Client: What surface of the target, the M22 peptidase YdiC from the Microgenomates group, does this antibody Fv cover?

Target: MRLYIDTSSNLSTTVSLGRKTLEIDTKESHSQVVIQSINKLLGHTPKNLSKLSEVRVNVGPGSFTGLRVGVAIANTLGFVLGIKVNGKKLLNSPPIEPKYQ

Starting Fv: VH: EVQLQESGPSLVKPSQTLSLTCSVTGDPLAYALWSWIRKFPGNKLEYMGYIHFLGYTKYHPSLKSRISITRDTSKNQYYLQLNSVTTEDTATYYCASILQLVWGAGTTVTVSS VL: DIVLTQSPATLSVTPGDSVSLSCRASQSVGNGLHWYQQKSHESPRLLIKYASYLESGIPSRFSGSGSGTDFTLSINSVETEDFGMYFCQQTYNGSTTFGGGTKLEIK

Predicted starting complex, target first:
């Protein structure tokens, strides 16, 4: 399964798992919205996290605060699960970095 | 930028529980790997464990029976508890962010009667 | 558990010498190997991340090489402030461990 995270906007957060997509207003907190969305898309079943095969994350340009949250969550998943983030494993390259304006 | 600061007692008696706090500024705790590392007299470093953004922990096997790492995301703090300490637990304790490769200043804890 | 073996345990040199420090992993860690300097009573200072990437603010006389299981930290023309302990750390596949360290001391 492929997870996609987009926190580049201060107005909305997009999280997709395979063909399922959640787009949520993020006026308050990107981190809470992203984490809740991941849990919801995994069916509140923690062991489904091990079924992720890759993570894609929007690295920008965009919101400084939003990009940091999305990228940090993606890199954490790459490390913990040993899976690619934006086509790269930490084995072969540093963690991905956001591109700010 | 991330800043980490350890706090807690500098002296703990044998058989008691060592409790330390890491305060995090500049980076939300909820989406990173937050860890504890200690340095013994003689300069040996030991990775103790981490807690990740879903609240799951991973501990060094030698500490598994007596370590607990927890967090309070509302305070941007995470905690170390080490039970049943002995003089061999005397060390400088660091909180650290594994993926950002950032360390706190460290706090020295002596276990002594 | 991935064991990191650093050698030599102690390296005695004169300022101006060039040196290489070794870190060997018990299994492949890819590029997930980092180098730190630690002087007495200080926090570890990151020098090299992901085998070969020089950390911002670290002098260019420091360099890192290797991948998989064999890694080297090189110091070209050692300066007096370079004496101290050097540690490697691996961050591979949800794991992290440290090497035993190499002491760089004045001859």
């Amino acid at each position: 399964m492929r997870l996609y995270i987009d926190t580049s906007s201060n107005l909305s957060t997009t999280v997709s798992l395979g063909r399922k997509t959640l787009e949520i207003d993020t006026k308050e907190s990107h981190s809470q919205v992203v984490i809740q969305s991941i849990n919801k898309l995994l069916g509140h079943t923690p062991k489904n996290l091990s079924k992720l095969s890759e993570v894609r994350v929007n690295v920008g340009p965009g919101s400084f605060t939003g990009l940091r949250v999305g990228v940090a969550i993606a890199n954490t998943l790459g490390f913990v699960l040993g899976i690619k983030v934006n086509g790269k494993k930490l084995l072969n390259s540093p963690p991905i970095e956001p591109k700010y304006q | 930028e991330v800043q980490l600061q350890e706090s807690g007692p500098s002296l703990v008696k044998p058989s008691q529980t060592l409790s330390l706090t890491c305060s995090v500024t500049g980076d939300p705790l909820a989406y990173a790997l937050w860890s504890w590392i200690r340095k013994f007299p003689g300069n040996k470093l030991e990775y103790m464990g981490y807690i990740h953004f879903l609240g799951y922990t991973k501990y060094h096997p030698s500490l598994k029976s007596r370590i607990s790492i927890t967090r309070d995301t509302s305070k941007n703090q995470y905690y170390l508890q080490l039970n049943s300490v002995t003089t061999e637990d005397t060390a400088t304790y660091y909180c650290a962010s594994i993926l950002q490769l950032v360390w706190g200043a460290g706090t020295t804890v002596t276990v002594s009667s | 558990d991935i064991v990191l073996t650093q050698s030599p345990a102690t390296l005695s040199v004169t300022p101006g010498d060039s040196v290489s420090l070794s870190c060997r992993a018990s299994q492949s860690v890819g590029n997930g190997l980092h180098w730190y300097q630690q002087k007495s009573h200080e926090s570890p200072r990151l020098l090299i991340k992901y085998a070969s990437y020089l950390e911002s603010g670290i002098p260019s006389r420091f360099s890192g090489s290797g991948s998989g299981t064999d890694f080297t930290l090189s110091i070209n023309s050692v300066e007096t402030e370079d004496f101290g302990m050097y540690f490697c750390q691996q961050t591979y596949n949800g794991s992290t461990t440290f090497g035993g360290g190499t002491k760089l001391e004045i001859k």

Consultant: Mostly a hydrophobic helical face, with a neighbouring loop. The heavy chain covers target I35, L49 and the stretch from A72 to V80, and heavy D27 forms a salt bridge with target R68. The light chain meets target F79 and loop residues L91, P94 and P95. Numbering is sequential along each chain, and residues not marked heavy or light are the target's. All structures and binding outcomes here are computed, with nothing measured.

Client: With that design as the baseline, how do heavy Y50->F, L54->F and L99->A alter recognition?

Consultant: Predicted recognition worsens. Heavy F54 adds I35, I38 and N39 to the leucine's contact with L49. However, heavy A99 loses F79 and only grazes T76, and heavy F50 loses a faint touch on V80. Shortening heavy 99 may cost more than the new ring gains.

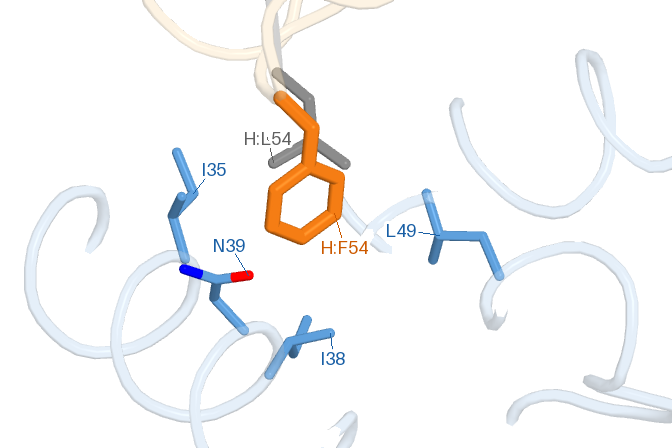
Heavy L54->F beside I35, I38, N39 and L49, with the old side chain gray, the new one orange and target residues blue. These views use one predicted model apiece and draw its polar contacts as dashes; the description keeps to bonds found in a majority of the models.

Client: Would you expect heavy G26->R and light G30->W to destabilise the complex?

Consultant: No, predicted stability stays about the same. Heavy 26 has no lasting target contact either way. Light W30 lies against L91 and N92, where glycine only brushed L91, but the extra contact brings no evident benefit.

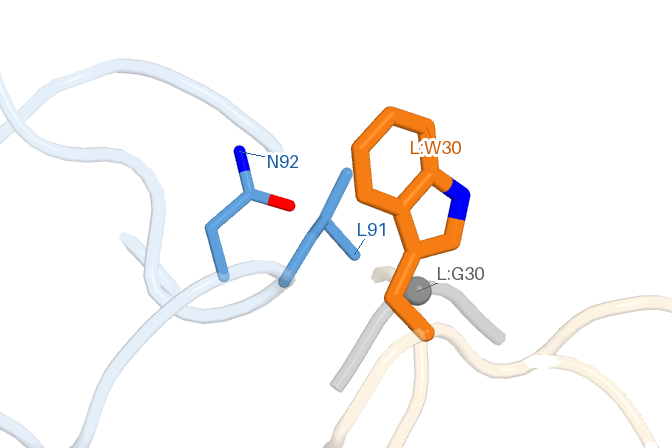
Light G30->W beside L91 and N92.

Client: Are heavy L33->S, heavy F53->I and light Y50->F tolerated without loss of affinity?

Consultant: No, predicted affinity falls. Heavy S33 gives up F79 and V80 and scarcely reaches T76, while heavy I53 keeps I35 and I73 but loses T76 and L77. Light F50 retains both prolines and adds S93. Thinner coverage of the helix may be responsible, though the whole pose also shifts.

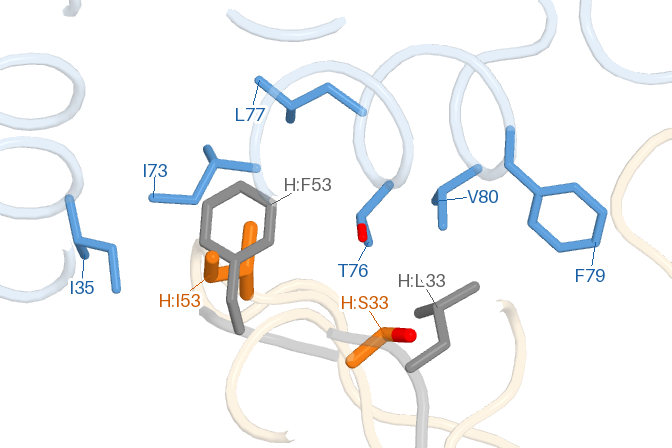
Heavy F53->I and L33->S beside I35, I73, T76, L77, F79 and V80.

Client: Is the effect of heavy Y31->H and light T91->Q on affinity positive, negative or null?

Consultant: Roughly null in the prediction. Heavy H31 loses the tyrosine's hold on A72 and I73, but heavy L29 moves against R68 and A72, perhaps compensating. Light Q91 meets F79 as threonine did.

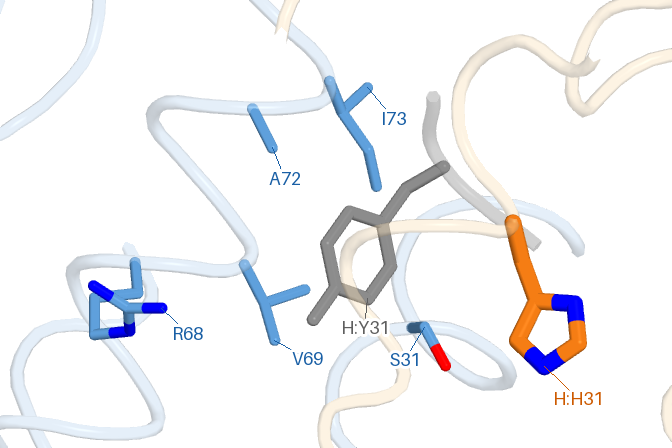
Heavy Y31->H beside S31, R68, V69, A72 and I73.

Client: Do heavy L33->A and H52->Y reduce affinity?

Consultant: No, they raise predicted affinity, and both enter the baseline. Heavy A33 largely withdraws from T76, F79 and V80, while heavy Y52 covers T76 and V80, which histidine never steadily reached. Heavy Y50 gains F79, and heavy L54 gains I35 and N39. Alanine may make room for the rings, though neither edit is seen alone.

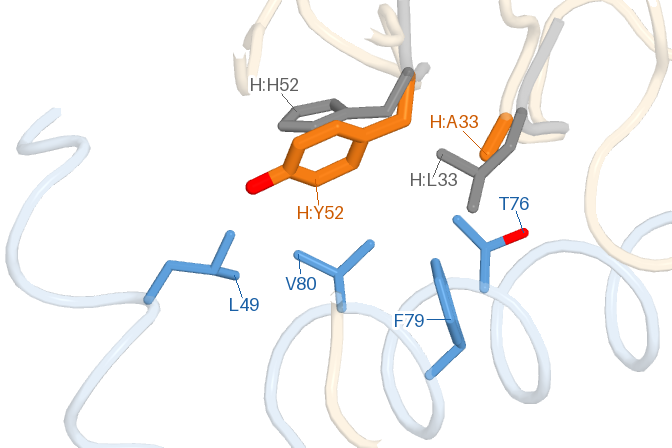
Heavy H52->Y and L33->A beside L49, T76, F79 and V80.

Client: How does a variant with heavy P28->D, heavy L99->I and light G94->R fare against the baseline?

Consultant: About equally, by prediction, so the baseline stays. Heavy D28 just brushes S31, and heavy I99 keeps F79 while trading N75 for P95. Light R94 exchanges a backbone hydrogen bond with F79 for bonds to the V80 and L81 backbone. The gains and losses seem to cancel.

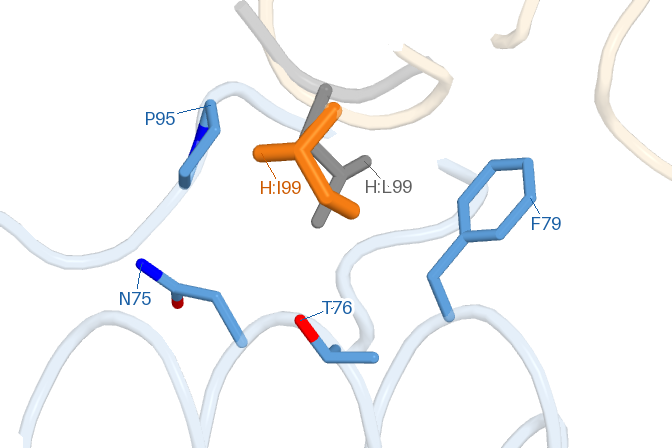
Heavy L99->I beside N75, T76, F79 and P95.

Client: What do heavy Y50->G, light Y50->G and light Y92->D do to recognition?

Consultant: Predicted recognition worsens sharply. The glycines abandon F79 and V80 on the heavy side and P94 and P95 on the light side, while light D92 hardly reaches L91. Tyrosine rings offer broad faces to such nonpolar residues, so stripping them away plausibly explains the drop.

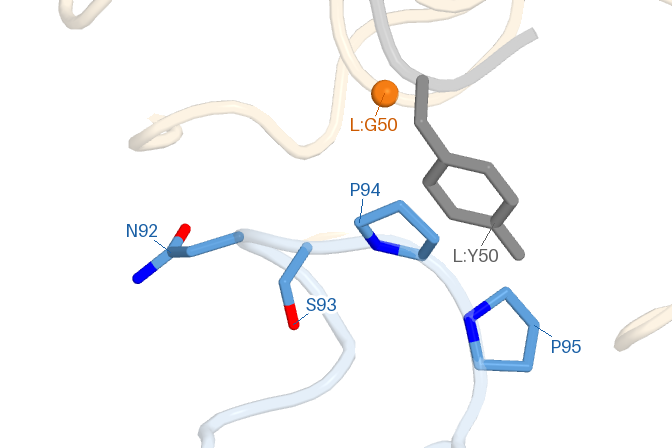
Light Y50->G beside N92, S93, P94 and P95.

Client: Would heavy L99->R and light Y92->R destabilise the complex?

Consultant: Yes, it is predicted to be much less stable. Heavy R99 loses F79 and only skims N75, T76 and P95, and heavy Y50 also leaves F79. Light R92 still meets L91. Placing charge beside these hydrophobic residues is probably costly, though either arginine could be responsible.

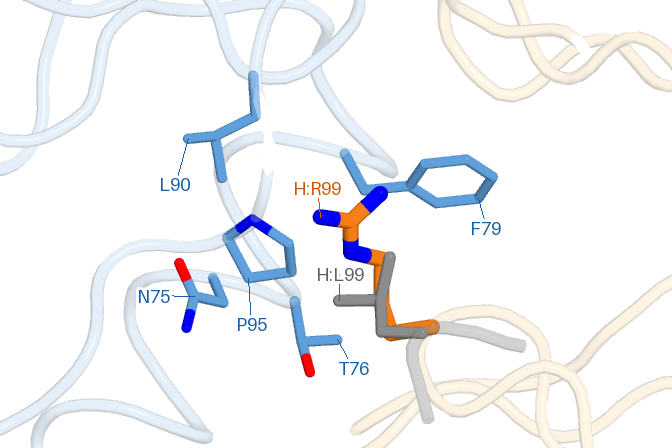
Heavy L99->R beside N75, T76, F79, L90 and P95.

Client: Can the binder take heavy L54->R and I98->N without losing affinity?

Consultant: No, some predicted affinity is lost. Heavy R54 leaves I35 and hydrogen bonds to N39 and the backbone of G43 and H44. Heavy N98 still meets F79, now with a polar group. The new bonds apparently fail to repay the lost hydrophobic contact.

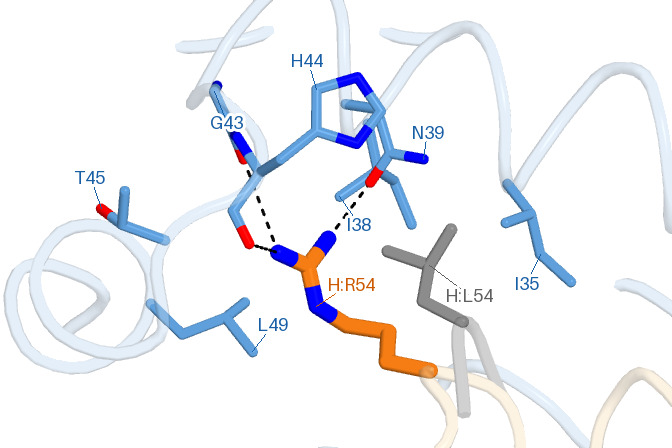
Heavy L54->R beside I35, I38, N39, G43, H44, T45 and L49.

Client: Are heavy Y50->W, heavy F53->N and light G30->L positive, negative or null for affinity?

Consultant: Strongly negative, as modelled. Heavy W50 keeps V80 but loses F79, and light G94 loses its backbone bond to F79. Heavy N53 only grazes I35, where phenylalanine sat firmly, and light L30 adds little. Weaker contact with F79 and I35 is a plausible cause.

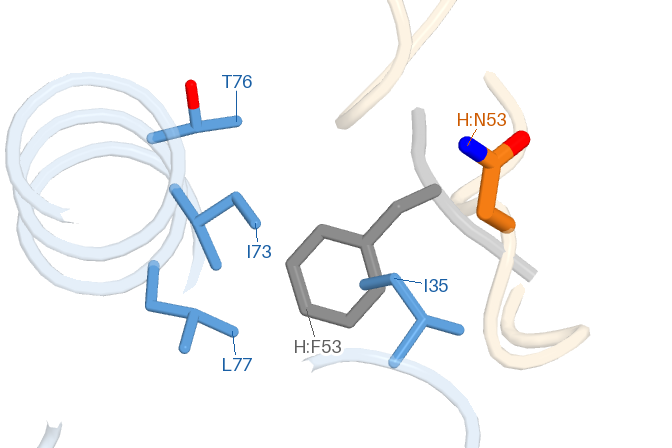
Heavy F53->N beside I35, I73, T76 and L77.

Client: Is affinity reduced by heavy Y31->T, A32->Q and F53->L?

Consultant: No, predicted affinity rises, and all three join the baseline. Heavy T31 keeps V69 and I73, gives up S31 and A72, and gains a backbone hydrogen bond to T76. Heavy L53 moves from I35 to L77, while heavy Q32 makes only faint contact. Light N31 also bonds to the N92 backbone. The smaller side chains may seat better on the helix, but the credit cannot be divided.

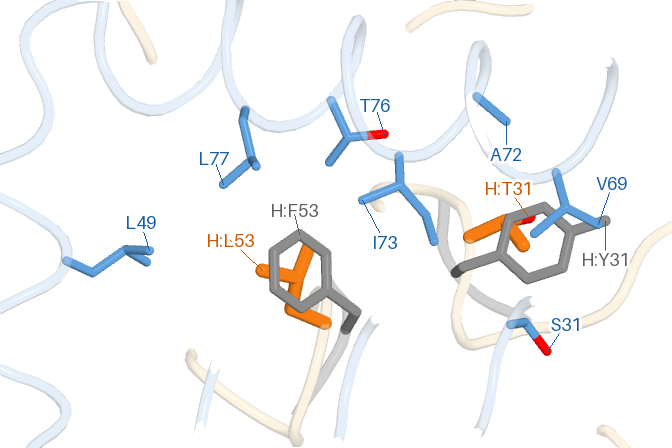
Heavy Y31->T and F53->L beside S31, L49, V69, A72, I73, T76 and L77.

Client: How does heavy L99->I alone compare with the baseline?

Consultant: It is predicted to fare about equally and is not kept. Isoleucine retains N75 and F79 and adds T76 and P95. Either of these similarly sized hydrophobic residues seems adequate here.

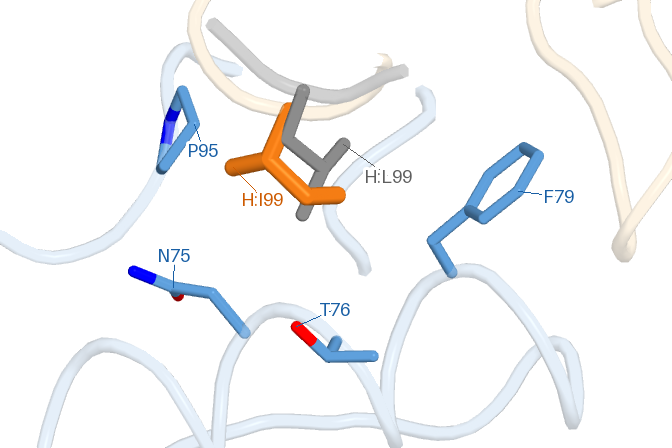
Heavy L99->I beside N75, T76, F79 and P95.

Client: How does recognition change with heavy L54->V and light G32->E?

Consultant: It is predicted to be far worse. The shorter heavy V54 keeps I35 but loses N39. Light E32 presses against L91, while light N31 loses N92 and bonds to L91 differently. A charged side chain where glycine left space may disturb this loop contact, though the valine could also contribute.

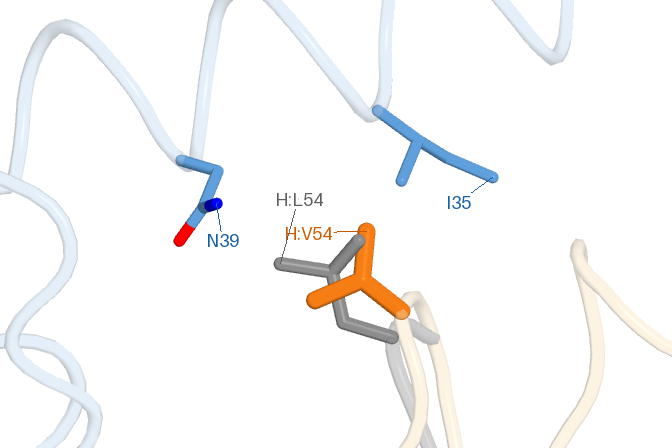
Heavy L54->V beside I35 and N39.

Client: Would you expect heavy L53->D and light G94->S to destabilise the complex?

Consultant: Yes, the model suggests so. Heavy D53 leaves L77 and scarcely meets I35, and light S94 loses glycine's backbone bond with F79. Aspartate is costly to bury among hydrophobic residues, and serine may not hold the same backbone shape.

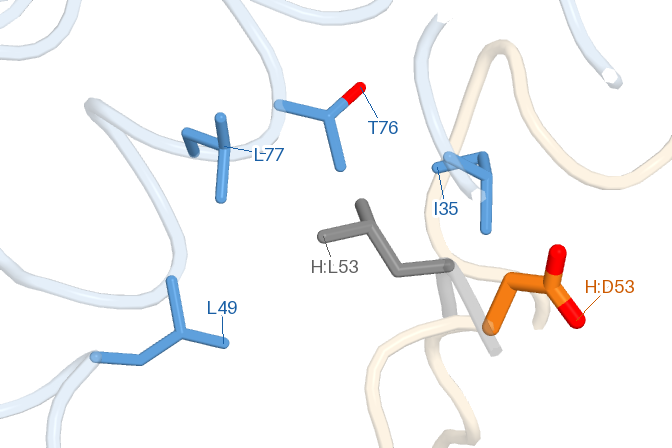
Heavy L53->D beside I35, L49, T76 and L77.

Client: Are heavy L54->N, heavy L99->Y and light N31->L tolerated?

Consultant: No, predicted affinity declines. Heavy N54 hydrogen bonds to N39 but loses I35. Heavy Y99 reaches A72 and P95 at the expense of F79. Light L31 still touches N92 but lacks the hydrogen bonds to L91 and N92. Any of these losses could matter.

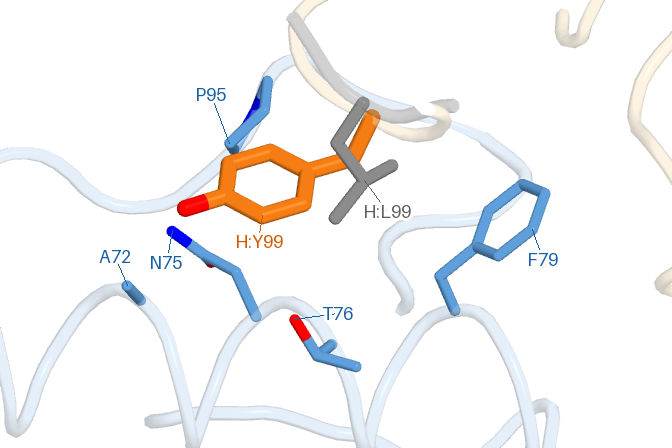
Heavy L99->Y beside A72, N75, T76, F79 and P95.

Client: Is the effect of heavy Y52->S and light Y50->M positive, negative or null?

Consultant: The predicted effect is heavily negative. Heavy S52 no longer reaches T76 or V80, and light M50 slides from the prolines to L91, N92 and S93. Heavy Y50 and light G94 also lose F79. The two rings probably help support the surrounding interface.

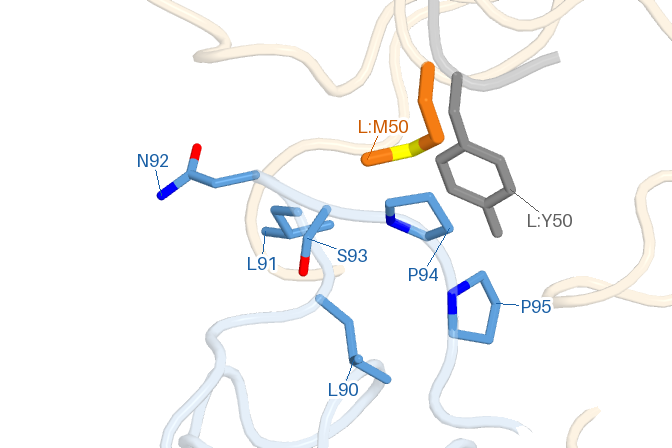
Light Y50->M beside L90, L91, N92, S93, P94 and P95.

Client: Do heavy Y52->W and L53->M lower affinity?

Consultant: No, predicted affinity is about unchanged, so the baseline stands. Heavy W52 adds L49 and L77 to T76 and V80, and heavy M53 spreads from L77 to I35, I73 and T76. Light N31 loses N92. The contacts do not clearly explain why broader coverage brings no gain.

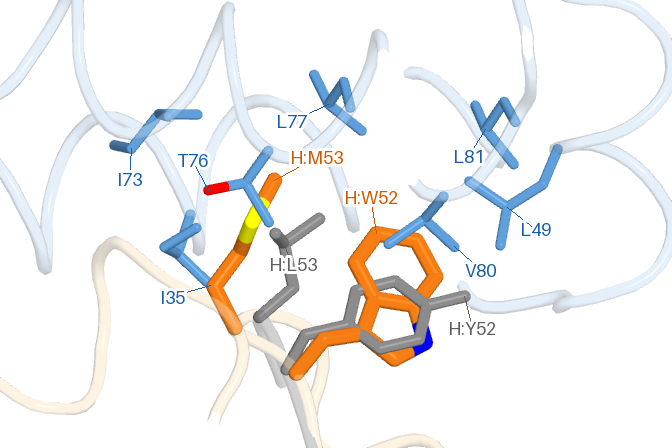
Heavy Y52->W and L53->M beside I35, L49, I73, T76, L77, V80 and L81.

Client: How does heavy L54->F alone fare against the baseline?

Consultant: It is predicted to fare better and is kept. Phenylalanine retains I35 and N39 and adds I38, P46 and L49, apparently filling a hydrophobic patch that leucine only partly covers. The same edit appears in the first variant, so that loss probably reflects its companion edits or the different baseline.

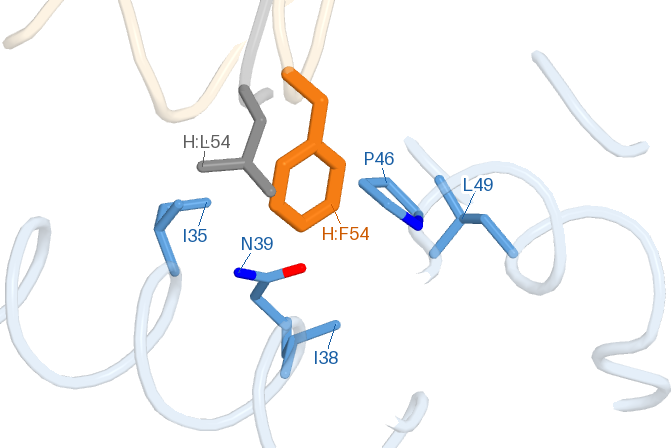
Heavy L54->F beside I35, I38, N39, P46 and L49.

Client: Which design is best overall?

Consultant: This last one, predicted to be far better than the start, with a confidently modelled interface. It carries heavy Y31->T, A32->Q, L33->A, H52->Y, F53->L and L54->F, with the light chain unchanged.

Final Fv: VH: EVQLQESGPSLVKPSQTLSLTCSVTGDPLATQAWSWIRKFPGNKLEYMGYIYLFGYTKYHPSLKSRISITRDTSKNQYYLQLNSVTTEDTATYYCASILQLVWGAGTTVTVSS VL: DIVLTQSPATLSVTPGDSVSLSCRASQSVGNGLHWYQQKSHESPRLLIKYASYLESGIPSRFSGSGSGTDFTLSINSVETEDFGMYFCQQTYNGSTTFGGGTKLEIK

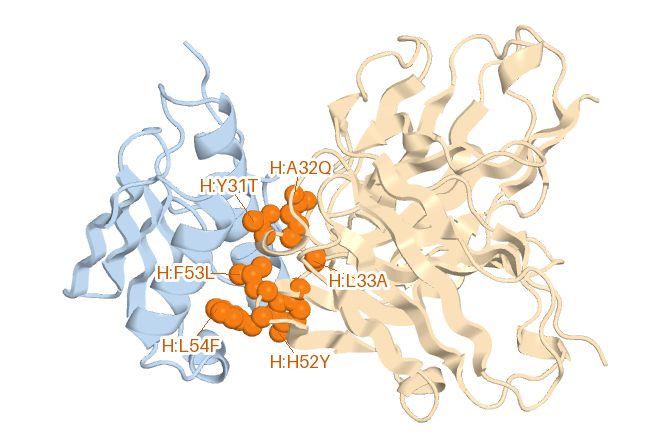
The whole final complex, with the target pale blue, the binder pale orange and side chains that differ from the start as orange spheres.

Client: What does this target want from a binder?

Consultant: The predictions favor a hydrophobic CDR-H2: tyrosine at heavy 50 over F79 and V80, a large aromatic at heavy 52, leucine or perhaps methionine at heavy 53 against L77, and phenylalanine at heavy 54, the only gain traced to a single edit. Small residues at heavy 31 and 33 accompany this arrangement, and heavy D27 keeps its salt bridge with R68.

Around F79, they favor isoleucine at heavy 98 and leucine or isoleucine at heavy 99. On the target's loop, they favor light Y50 against the prolines, light Y92 against L91, and light N31 bonded to the backbone.

Avoid stripping away those rings, placing polar or charged residues at heavy 53, 54, 98 or 99, or crowding light 32, though these warnings come from combined edits. Extra contacts or hydrogen bonds alone do not ensure better predicted binding.